# Changes to a minibinder against a MIP18 family-like protein

The target was a bacterial MIP18 family-like domain-containing protein.

Target sequence: METCLREEHCLEVLKTCYDPELPVNIVDLGLIYACRLTKRPEGGHEVLVQMTLTAPGCPMSDQLKREVEEKLMDLSGVHRARVELVFDPPWDTSRMTEAARLQLGLM

Starting minibinder sequence: SPYSPAGVIARRLRRVMENPPISVEAVERVVREVVREGLDREFREALELFREAGYSPISILILENALEKVRREVERERRRGGQ

All structures and binding effects described here were predicted by computation, not measured.

## Trial 1: P21Y+S59H+N65M

The first trial changed the binder's loop residue P21 along with S59 and N65 in helix 4. Their contacts were unknown, because the starting design, the initial baseline, could not be placed reliably on the target. The calculation disfavored the combination. Its placement was also uncertain, and no single change could be blamed.

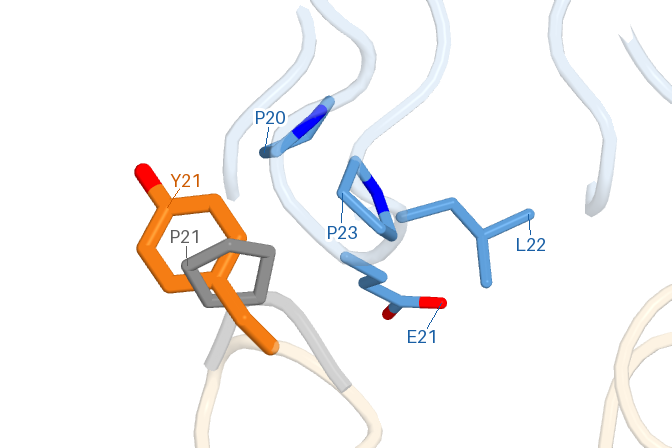
P21Y is shown with the old side chain in gray, the new one in orange, and target P20, E21, L22 and P23 in blue. Each close-up shows one of several predicted models, with close polar atoms joined by dashes; the discussion ignores those that don't recur across predictions.

## Trial 2: P20R+S56H+N65D

Binder loop residues P20 and S56 became arginine and histidine, and N65 became aspartate. This variant came out behind the starting design in the prediction. Neither had a dependable binding mode from which to read a cause.

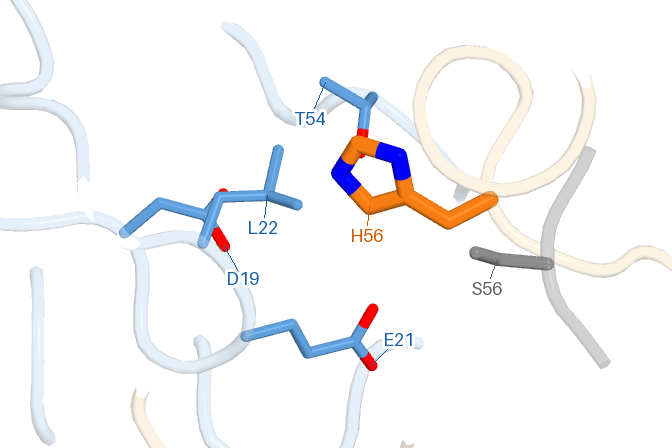
S56H is shown with target D19, E21, L22 and T54.

## Trial 3: N65L

Leucine replaced the binder's polar N65 in helix 4, a change predicted to destabilize the complex. The binder's position remained unresolved, leaving no structural explanation.

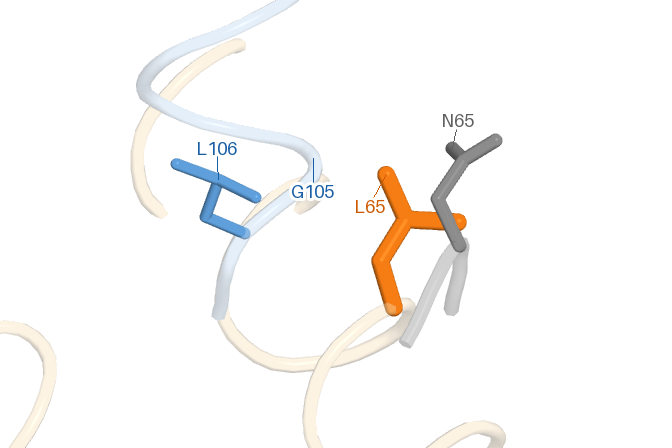
N65L is shown with target G105 and L106.

## Trial 4: I58F

Binder I58, also in helix 4, became a larger, aromatic phenylalanine. Binding was predicted to be weaker. There were still no trustworthy contacts to interpret, and the starting design remained the baseline.

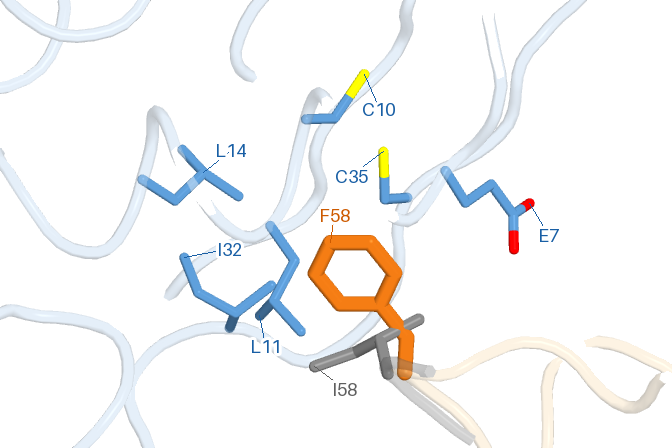
I58F is shown with target E7, C10, L11, L14, I32 and C35, with the old binder laid onto the new pose.

## Trial 5: S59R

The small S59 in binder helix 4 gave way to a long, positively charged arginine. The calculation favored this change, and it entered the baseline. The binder could now be placed on the target, although R59 itself had no persistent partner. Attraction to an acidic residue such as target E21 may have helped, but the contacts did not establish that.

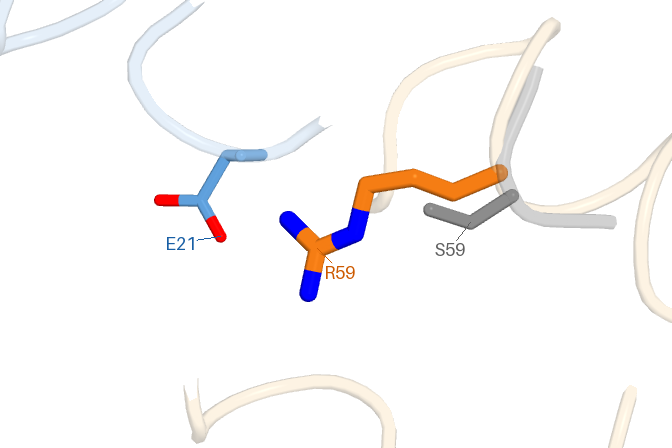
S59R is shown with target E21.

## Trial 6: I58L

In the new baseline, binder I58 rested against target L22, T54 and W91. Replacing it with leucine left predicted binding about the same, so I58 stayed. Leucine met the same residues, suggesting that this largely hydrophobic patch accepted either shape of an equally sized aliphatic side chain.

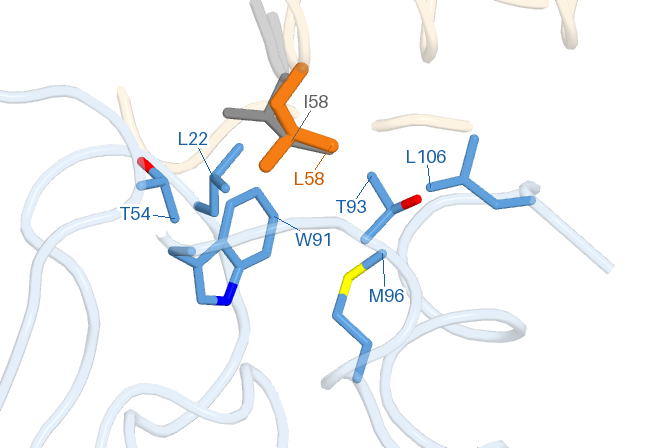
I58L is shown with target L22, T54, W91, T93, M96 and L106.

## Trial 7: M17L+I58V+I62P

This trial shortened binder I58 to valine and replaced two residues with only light contacts: M17 in helix 1, beside target E21, and I62 in helix 4, beside target L22, L104 and L106. The variant was predicted to bind far more weakly. It also lost its defined position. Proline probably disrupted helix 4, and valine may have underfilled the hydrophobic patch, but their effects were not separated.

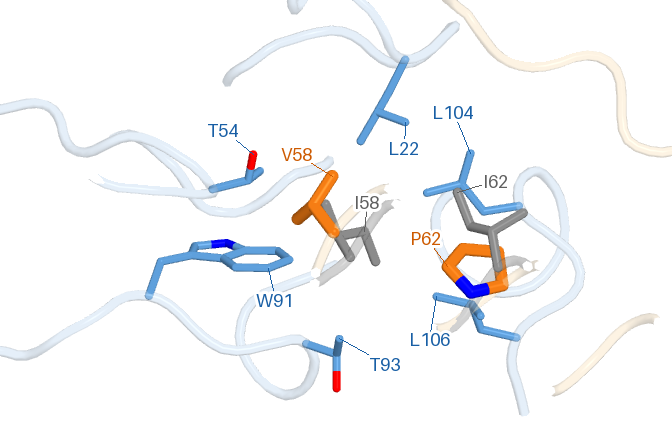
I58V+I62P is shown with target L22, T54, W91, T93, L104 and L106, with the variant laid onto the earlier design's pose.

## Trial 8: V24G

Binder V24, which lay against target L104 from helix 2, became glycine. The change was strongly disfavored by the calculation, and the binder no longer docked reliably. Glycine removes a nonpolar side chain and tends to loosen a helix, so the cost could have come from the interface, the fold or both.

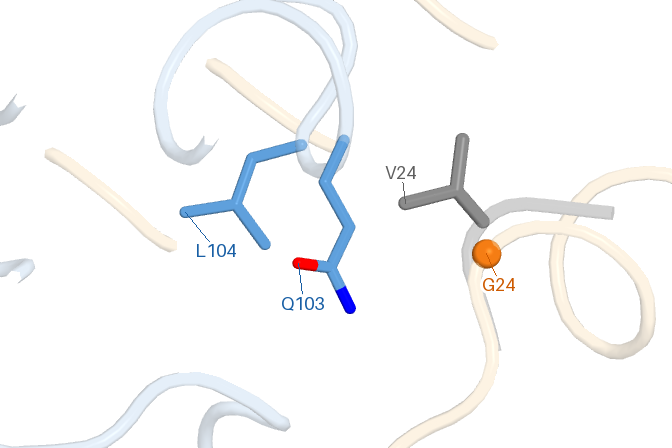
V24G is shown with target Q103 and L104.

## Trial 9: P20Y+P21N+N65H

Before these changes, the binder's loop residue P20 grazed target P20 and E21, its P21 sat against target P23, and its N65 met target L106. The combination fell behind the baseline in the prediction.

Binder Y20 made fuller contact with target P20 and E21, including a hydrogen bond between its backbone and that of E21. Binder H65 still met target L106, while N21 only skimmed target P20, E21 and P23. Losing two prolines may have loosened the loop enough to outweigh the added contacts, though histidine could also have contributed.

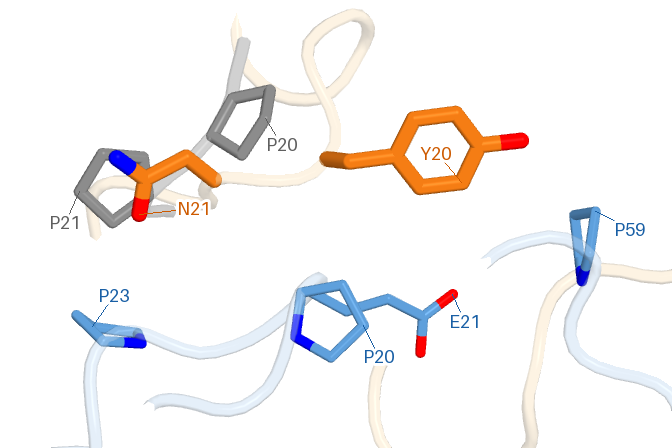
P20Y+P21N is shown with target P20, E21, P23 and P59.

## Trial 10: I58G

Glycine replaced binder I58, removing the side chain that covered target L22, T54 and W91. This was predicted to destabilize the complex severely, and no clear binding mode remained. Given the tolerance for leucine, the likely cause was loss of hydrophobic bulk, perhaps compounded by a less stable helix.

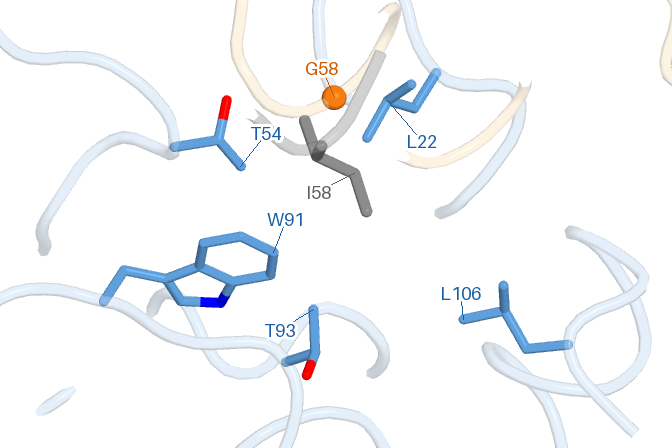
I58G is shown with target L22, T54, W91, T93 and L106.

## Trial 11: L61N

Binder L61, one helical turn beyond I58 and in contact with target L106, became asparagine. The variant came out far behind in the prediction and could not be positioned with confidence. A polar amide was presumably a poor partner for the target leucine, whose side chain offers no hydrogen bonds to replace those made with water.

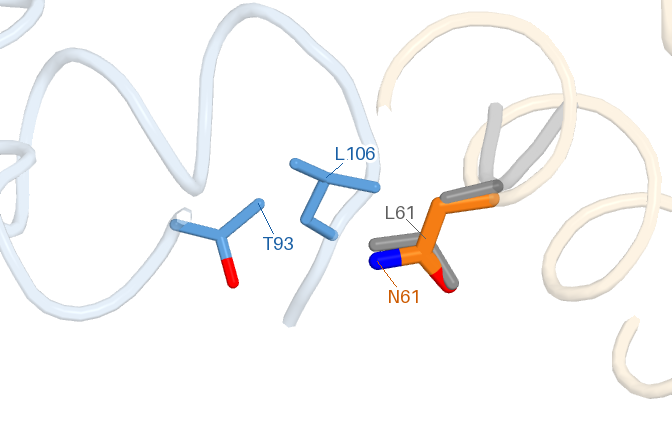
L61N is shown with target T93 and L106.

## Trial 12: I62W

Tryptophan replaced binder I62, which only brushed target L22, L104 and L106. The variant was predicted to bind far more tightly, and I62W joined S59R in the baseline.

W62 pressed against target L22, P23 and L104, and the binder shifted. Its P20, P21 and I22 gained packing against target P20, Y18 and L22, respectively, while its V24 left target L104 and its N65 left target L106. The broad indole ring probably spanned a nonpolar surface that isoleucine could scarcely reach, with the reseated loop adding to the benefit.

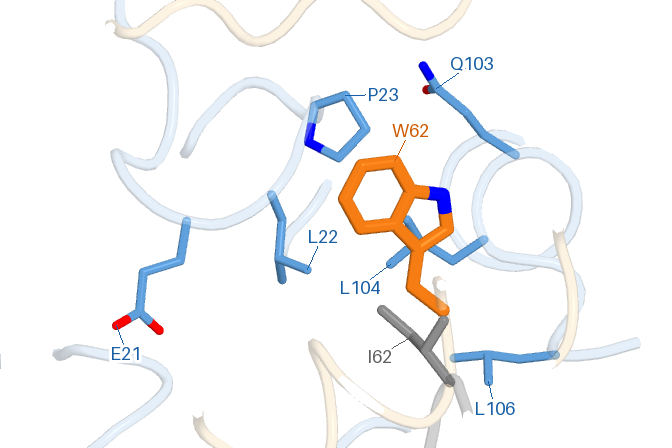
I62W is shown with target E21, L22, P23, Q103, L104 and L106.

## Trial 13: L67F

Binder L67, a helix 4 residue with no lasting target contact, became phenylalanine. The calculation was essentially indifferent, and leucine was retained. F67 also found no target partner, which probably explained the neutral result.

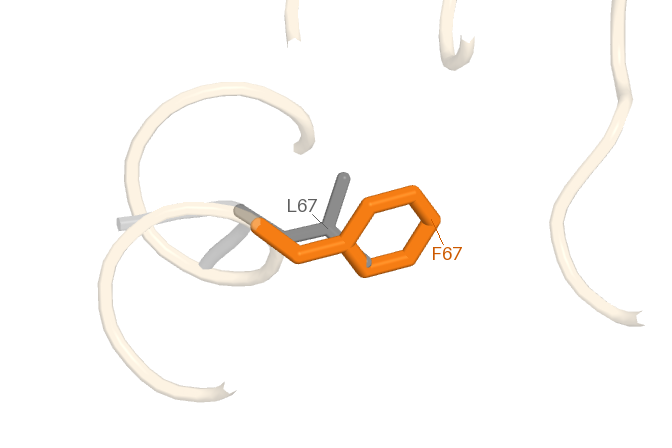
L67F is shown with no target residue close enough to be drawn.

## Trial 14: E37R+R59A+E64R

Binder E37 in helix 2 and E64 in helix 4, neither in sustained contact with the target, became arginines. Alanine replaced R59, which by now lay against target E21 and L22 and hydrogen-bonded to the E21 backbone. The set was predicted to stabilize the complex and became the baseline.

The new arginines stayed off the interface, and A59 made only glancing contact with target E21 and L22. However, binder Y55 now packed against target E21, and the backbone of binder S56 hydrogen-bonded to it. A smaller residue at position 59 may have let that loop settle around E21. The more positive overall charge could also have suited this acidic target, so no change earned sole credit.

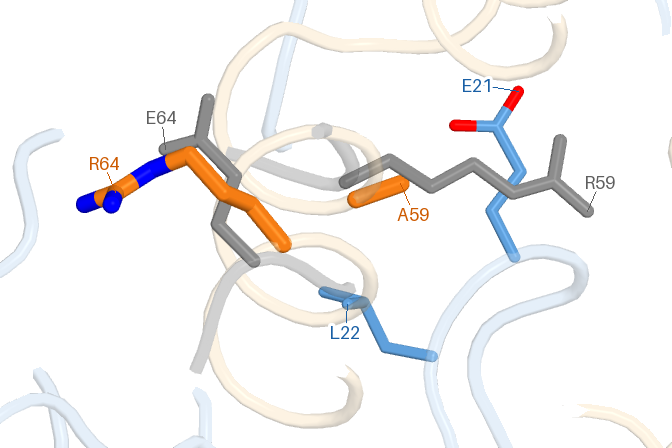
R59A+E64R is shown with target E21 and L22.

## Trial 15: Y55F

This change removed the hydroxyl from binder Y55, the loop residue lying on target E21. The variant came out about level in the prediction and was not carried forward. F55 kept the contact, suggesting that the hydroxyl was dispensable. Binder S56 gained a hydrogen bond to target T54, and A59 packed against target L22, without evident benefit.

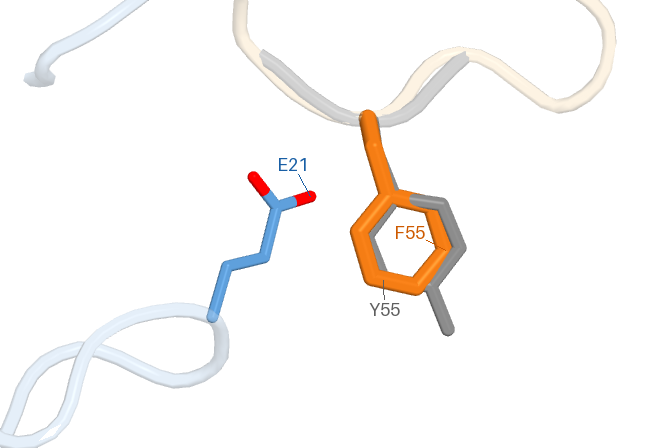
Y55F is shown with target E21.

## Trial 16: I58L

Leucine again replaced binder I58, which now contacted target L22, T54, W91 and L106. Predicted binding was little changed, and the baseline kept isoleucine. L58 held the first three partners and traded target L106 for L104, apparently an even exchange of hydrophobic contacts.

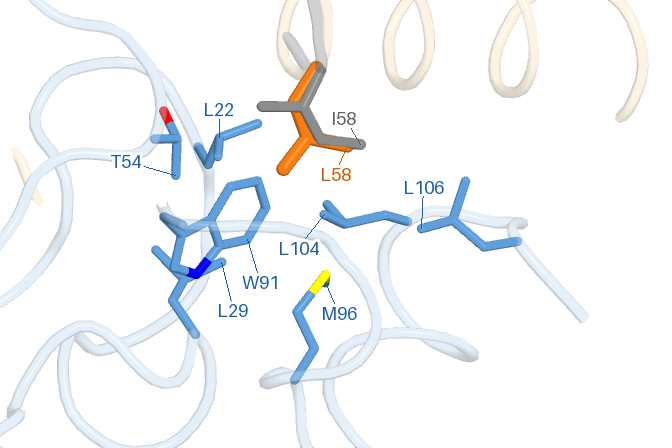
I58L is shown with target L22, L29, T54, W91, M96, L104 and L106.

## Trial 17: R64E

Binder R64, which had no regular target partner, reverted to glutamate. The calculation neither favored nor disfavored this, so R64 stayed. E64 was likewise off the interface, although binder S56 gained a hydrogen bond to target T54 and A59 packed against target L22. Charge at position 64 thus seemed unimportant, pointing to R59A, E37R or both as the source of the gain in trial 14.

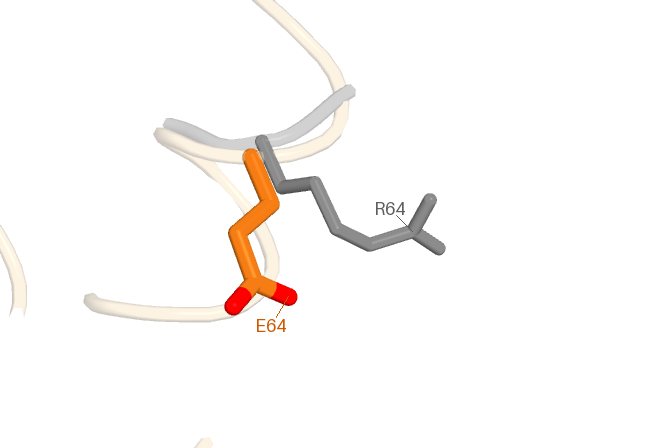
R64E is shown with no target residue near enough to be drawn.

## The final design: E37R+S59A+I62W+E64R

The best design was the one from trial 14. It had a confidently modelled interface and was predicted to bind far more tightly than the start.

Final sequence: SPYSPAGVIARRLRRVMENPPISVEAVERVVREVVRRGLDREFREALELFREAGYSPIAILWLRNALEKVRREVERERRRGGQ

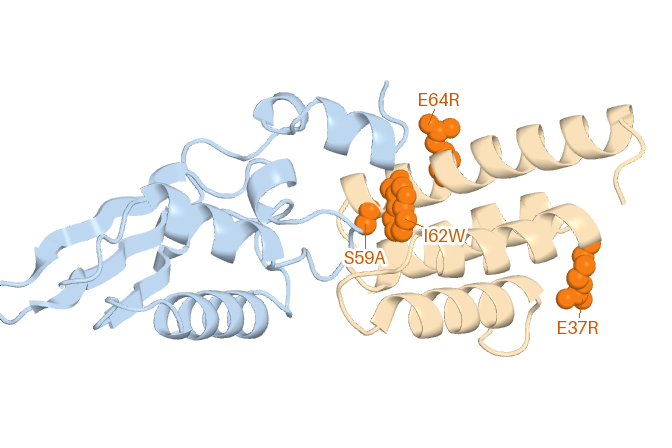
The whole final complex is shown with the target in pale blue, the binder in pale orange, and side chains that differ from the start as orange spheres.

## What this target wants from a binder

The predictions favored a hydrophobic face on binder helix 4. Position 58 suited isoleucine or leucine against target L22, T54 and W91, and position 61 suited leucine against target L106. Tryptophan at position 62, spanning target L22, P23 and L104, gave the clearest predicted gain.

Around this core, binder P20, P21, I22 and V24 covered the target loop from Y18 to P23. Target E21 was met by an aromatic ring at binder position 55 and hydrogen bonds from S56, perhaps helped by a small residue at 59. Binder N65 hydrogen-bonded to the backbone of target L104 and G105. Every variant replacing it was disfavored, although all preceded I62W and only N65L was tested alone.

The calculations argued most strongly against glycine at binder position 24 or 58, asparagine at 61, and a combination that put proline into helix 4. A combination replacing both prolines at 20 and 21 was also disfavored. Away from the interface, the single changes at binder positions 64 and 67 made little predicted difference.